Side-Chain Replacements in a Minibinder for a GIY-YIG Nuclease Family Protein

The target is a GIY-YIG nuclease family protein from Alcaligenes.

Target sequence: MMVTYIYVYKLNNDCYYVGQTASPYKRYAQHEKGEGAVWTRLHGGAVLVECNRRVVKNKEEADAAENIKTLQLMQRYGWKNVRGGWFCNVDEVLTEKGLRHHKVFDLVSTPSKMQSAPPRL

Starting binder sequence: MNITADEARMLMSAGRRAEPGGVERIADAFDRRAARLSDEELRRLLRRLRRIIERHGGQEAFEALLEELEER

All structures and binding effects described here come from computation rather than measurement.

In the starting design, which is the current lead, binder F30 in helix 2 packs against target Y25, and the backbone of nearby A34 hydrogen-bonds to target R53. What do F30W and A34L together do to affinity?

Prediction: They reduce it greatly. The mutant has no reliable bound pose. Both replacements add bulk and may crowd the face that helix 2 presents to the target, but their effects cannot be separated.

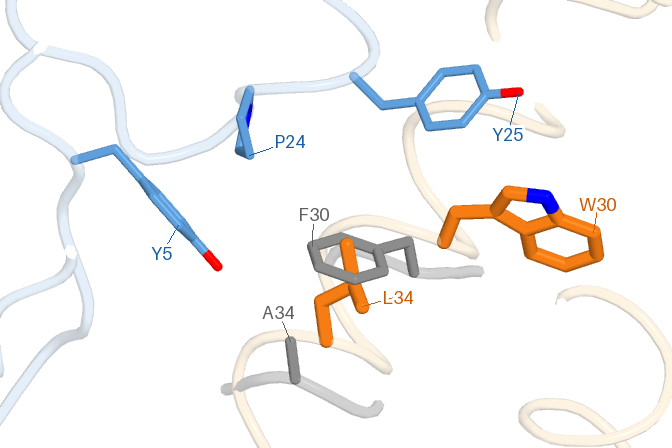
F30W and A34L near target Y5, P24 and Y25, with old side chains in gray, new ones in orange and target residues in blue. Dashes in these pictures mark polar contacts in a single prediction; only those that persist from model to model count as bonds in the text.

Binder D28, in helix 2, forms a salt bridge with target K26. Does D28E bring about stronger binding than that of the current lead?

Prediction: No, binding roughly matches the lead's. The longer glutamate keeps the negative charge but only grazes K26, which suggests that this salt bridge contributes little. D28 stays.

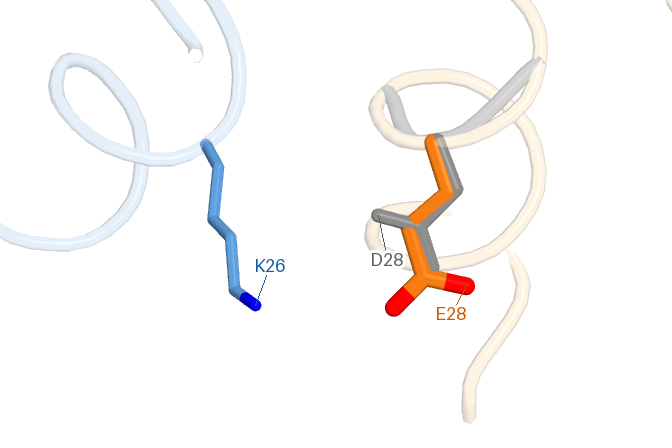
D28E beside target K26.

Binder R9, in helix 1, makes only glancing contact with target Y28. Is binding increased, decreased or unchanged by R9K?

Prediction: Essentially unchanged. Lysine brushes Y28 just as lightly. One long, positive, helix-friendly side chain apparently serves as well as another at this edge of the interface, and the lead keeps R9.

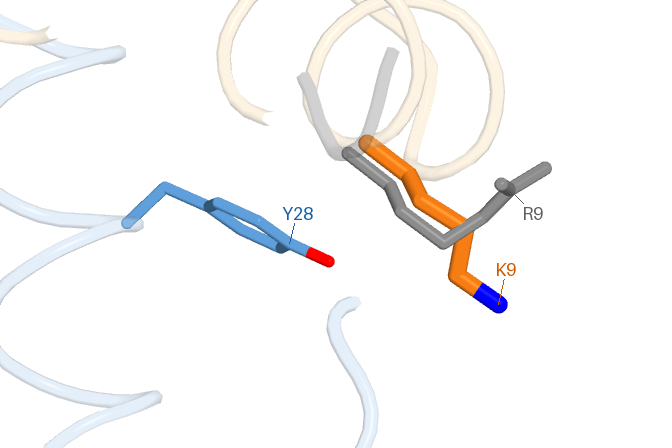
R9K beside target Y28.

Binder A35, in helix 2, lies just within reach of target V3 and R53. Does the A35I mutant bind more tightly than the current lead?

Prediction: No, about as tightly. Isoleucine does pack against V3, but this hydrophobic contact may be too peripheral to matter. The replacement is not kept.

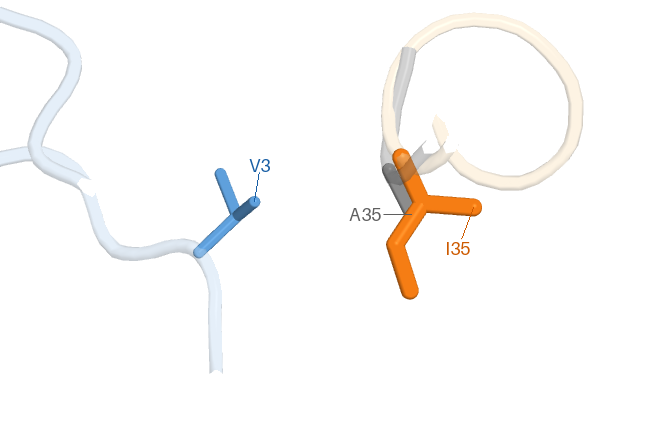
A35I beside target V3.

Binder D39, in helix 3, makes a salt bridge with target R53, which sits on a strand. What does D39K do to affinity?

Prediction: It reduces it sharply, and no dependable pose emerges. The likely cause is charge reversal: lysine removes the salt bridge and puts a positive group next to the positive arginine.

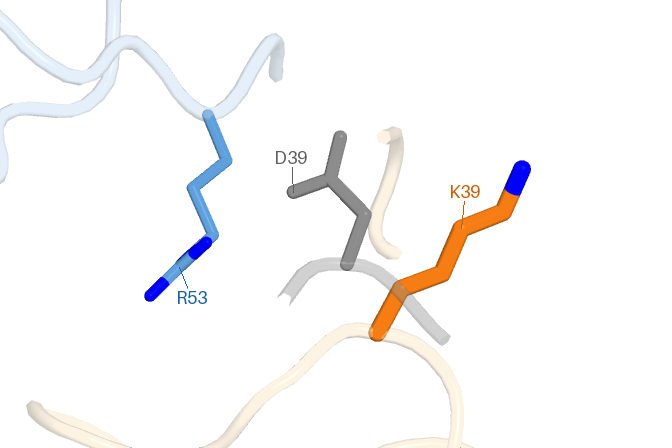
D39K beside target R53.

Binder S38, in the loop before helix 3, grazes target R53, while L46, within that helix, grazes target Y25. Do S38R and L46F bring about stronger binding?

Prediction: No, binding weakens greatly, and the model cannot place the binder with confidence. Arginine could repel R53, and losing serine could remove a cap from the start of helix 3. Phenylalanine might also disturb packing between the binder's helices. Either replacement could be responsible.

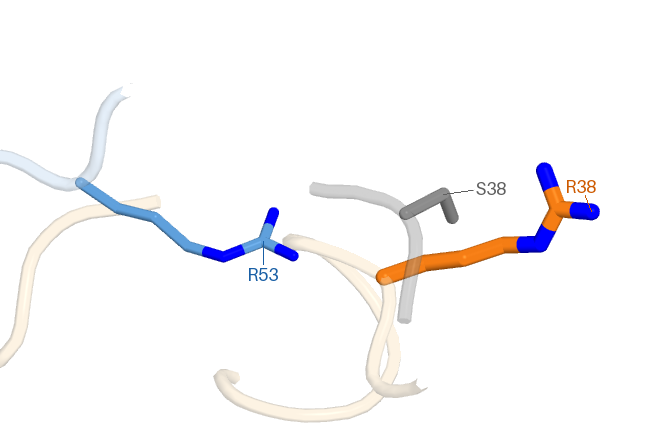
S38R near target R53, with the mutant superimposed on the earlier design's pose.

Binder D31, in helix 2, rests against target S23 and hydrogen-bonds to it. How should the effect of D31F on binding be classified?

Prediction: Strongly decreased, with no trustworthy pose. S23 lies just before a target helix, where exposed backbone NH groups suit a small, negative hydrogen-bond acceptor. A phenyl ring cannot fill that role and is probably too bulky as well.

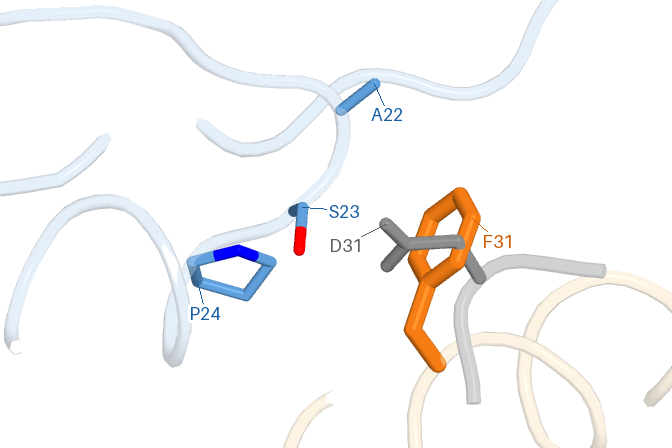
D31F beside target A22, S23 and P24.

Binder M12, in helix 1, packs against Y25 and A29 of the target helix. Does the M12A mutant bind more tightly than the current lead?

Prediction: No, less tightly. Alanine contacts target Y28 but reaches neither of methionine's partners. A long, flexible, nonpolar side chain seems to cover this surface better than a methyl group can, so M12 stays.

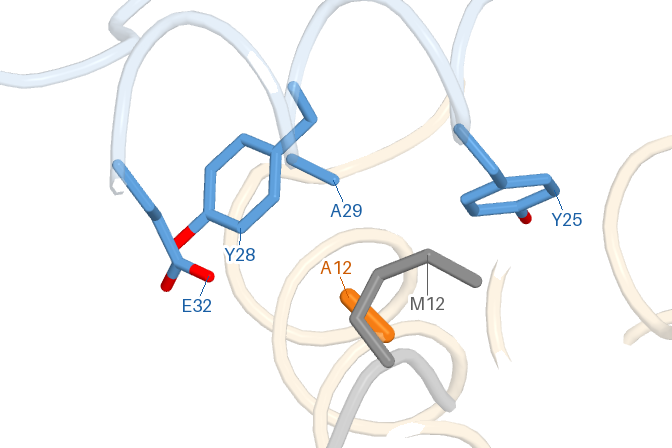
M12A near target Y25, Y28, A29 and E32.

Binder R9 still only brushes target Y28 from helix 1. What does R9P do to affinity?

Prediction: It lowers it greatly. Proline packs against Y28 and binder E24 gains a salt bridge to target K33, although binder I3 loses its packing with target Y25. The contacts alone do not explain so large a drop. Since lysine is tolerated here, the likelier cause is that proline, lacking a backbone NH, distorts helix 1.

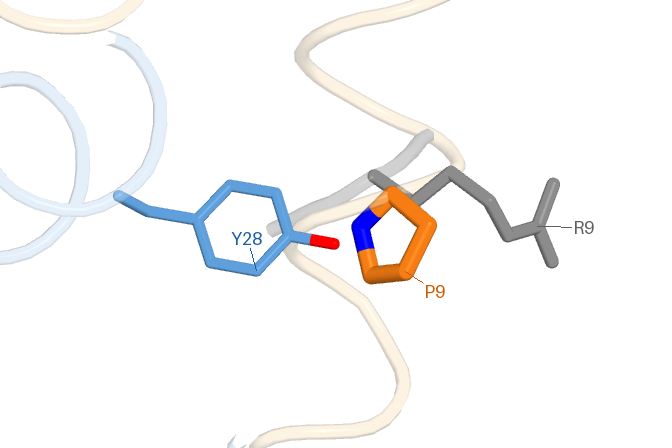
R9P beside target Y28.

Binder D39 pairs with target R53 in the current lead. Does D39E bring about stronger binding?

Prediction: Yes, stronger binding results. Glutamate preserves the salt bridge, and binder F30 gains packing against target P24. The longer side chain may let the binder settle a little differently while keeping the attraction that lysine would destroy. This mutant becomes the current lead.

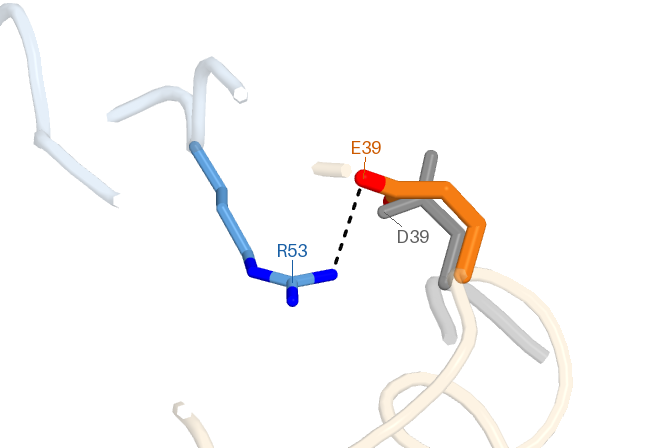
D39E beside target R53.

Binder A8, in helix 1, packs against target Y25 and Y28. Is binding increased, decreased or unchanged by A8F?

Prediction: Increased. The ring keeps both tyrosine contacts and extends to target P24, L48 and C51, apparently filling a hydrophobic hollow between the target's helix and strand. Binder E7 gains a backbone hydrogen bond to target Y25, M12 packs against target A29, and E24 forms a salt bridge with target K33.

Meanwhile, binder I3 gives up packing with target P24 and C51, as if the ring takes over that space, and binder A27 loses contact with target K26. The current lead now carries A8F and D39E.

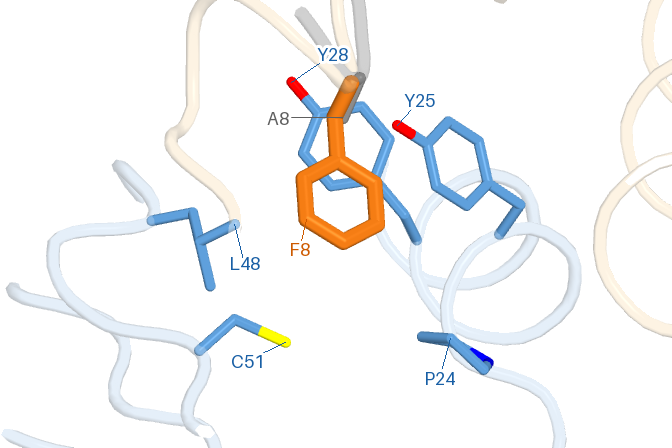
A8F among target P24, Y25, Y28, L48 and C51.

Binder R9 lightly touches target Y28, and L37, in the loop after helix 2, hydrogen-bonds through its backbone to target R53. Does a mutant with R9V and L37V bind more tightly than the current lead?

Prediction: No, far less tightly. Both interactions persist, so the contacts offer no explanation. Beta-branched valine is a poor helix former and may unsettle helix 1, or it may support the loop less well than leucine does. Neither replacement can be singled out.

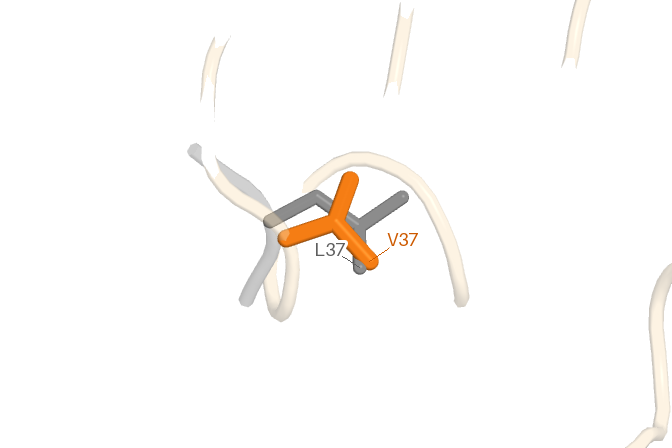
L37V, with no target residue near enough to be drawn.

Binder I3, in the N-terminal loop, packs against target Y5 and Y25 and makes a backbone-to-backbone hydrogen bond with target C51. Binder R16, in helix 1, forms a salt bridge with target E32. What do I3L and R16K do to affinity?

Prediction: They reduce it substantially. Leucine keeps the backbone bond and the Y5 contact but packs against C51 instead of Y25, while lysine finds no steady partner. Binder N2 trades a hydrogen bond to the C51 backbone for one to target N52, and the backbones of binder M1 and A34 gain bonds to target N52 and R53, respectively.

Losing the E32 salt bridge is a plausible cause, since lysine has less reach and fewer hydrogen-bond donors than arginine. The change of shape at position 3 may matter too.

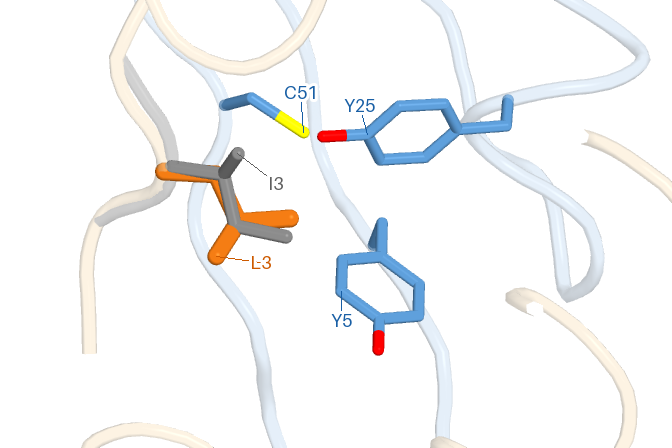
I3L near target Y5, Y25 and C51.

In the current lead, with F8 in place, binder E39 now only grazes target R53. Binder E68, in helix 4, has no steady contact with the target. Do E39D and E68V bring about stronger binding?

Prediction: Yes, binding strengthens. Aspartate restores the salt bridge, the backbone of binder A34 hydrogen-bonds to R53, and binder L42 packs against the same arginine. Binder I3 loses its packing with target Y25, and V68 stays clear of the target.

The rebuilt contacts around R53 are a plausible reason, though an indirect effect of V68 cannot be excluded. Because glutamate was favored before A8F, the best length for this acid may depend on how the rest of the binder sits. Both replacements enter the current lead.

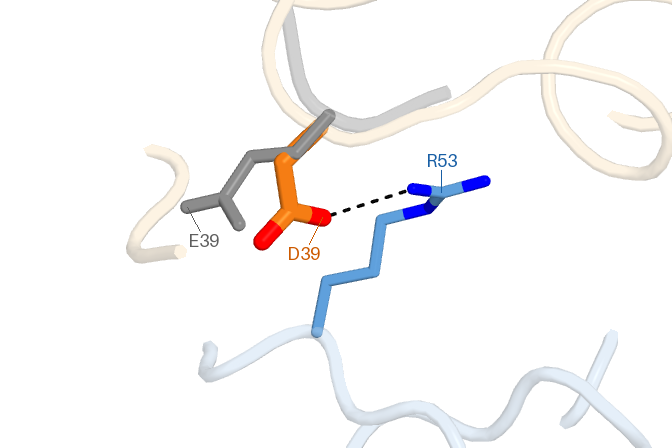
E39D beside target R53.

Binder M1 uses its backbone to hydrogen-bond with target N52 and with the backbone of target R53. How should the effect of M1E on binding be classified?

Prediction: Greatly decreased. Glutamate keeps the bond to R53 but not the one to N52. Binder N2 picks up a hydrogen bond to N52 and I3 regains target Y25, but binder L42 no longer packs against R53. The new acid may disturb the arrangement around that arginine, although these small shifts explain the drop only in part.

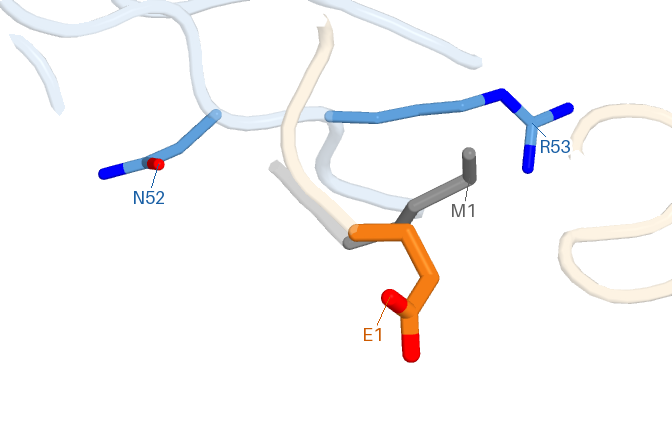
M1E beside target N52 and R53.

Binder I3 packs against target Y5 and pairs its backbone with that of target C51, while the backbone of binder L37 bonds to target R53. Does a mutant with I3E and L37Y bind more tightly than the current lead?

Prediction: No, much less tightly, and no convincing pose remains. Glutamate brings a charge into a hydrophobic contact, and tyrosine may be too large for the loop that holds R53. Either change, or both, could account for the loss.

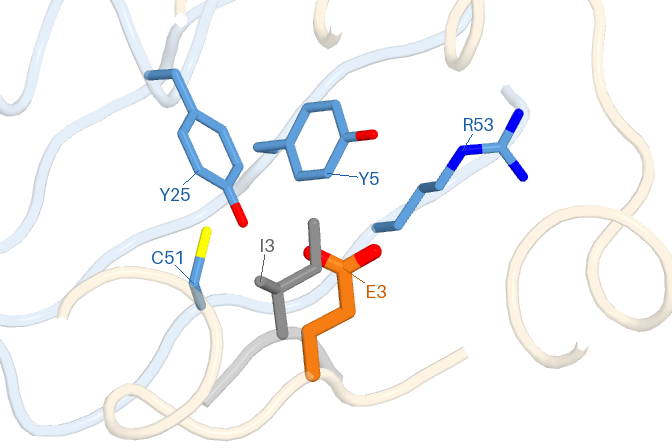
I3E near target Y5, Y25, C51 and R53.

The best design overall is the mutant produced by E39D and E68V. It differs from the start only by A8F and E68V, since position 39 has returned to aspartate. It is predicted to bind far better than the starting design, with a confidently modelled interface.

Final binder sequence: MNITADEFRMLMSAGRRAEPGGVERIADAFDRRAARLSDEELRRLLRRLRRIIERHGGQEAFEALLEVLEER

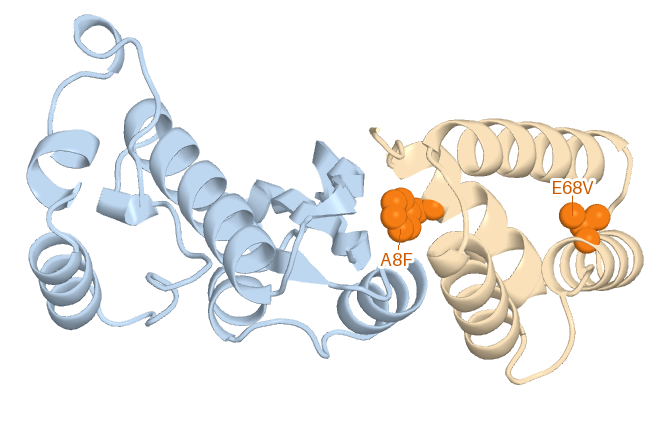
The whole final complex, with the target in pale blue, the binder in pale orange and side chains that differ from the start as orange spheres.

The predictions favor a binder that covers the hydrophobic surface around target Y25. Phenylalanine at binder position 8 fills the space bounded by target P24, Y25, Y28, L48 and C51, and a long nonpolar side chain at position 12 extends the cover to target A29. Binder L11, A27 and F30 also pack against Y25.

They also favor particular polar partners: aspartate at position 31, by target S23 and the backbone of Y25 and K26, and an acid at position 39 facing target R53, with aspartate in the best design. Binder A34, L37 and L42 help hold that arginine, while M1 and I3 bond along the target's strand. Methionine is preferred to glutamate at position 1. I3, R16 opposite target E32, and L37 are worth keeping, though each was changed only alongside another residue.

The predictions argue against a positive charge facing R53, a bulky ring at position 31, alanine at position 12 and proline within helix 1, and against enlarging positions 30 and 34 together. Modest replacements at positions 9, 28 and 35 leave predicted binding much as it is.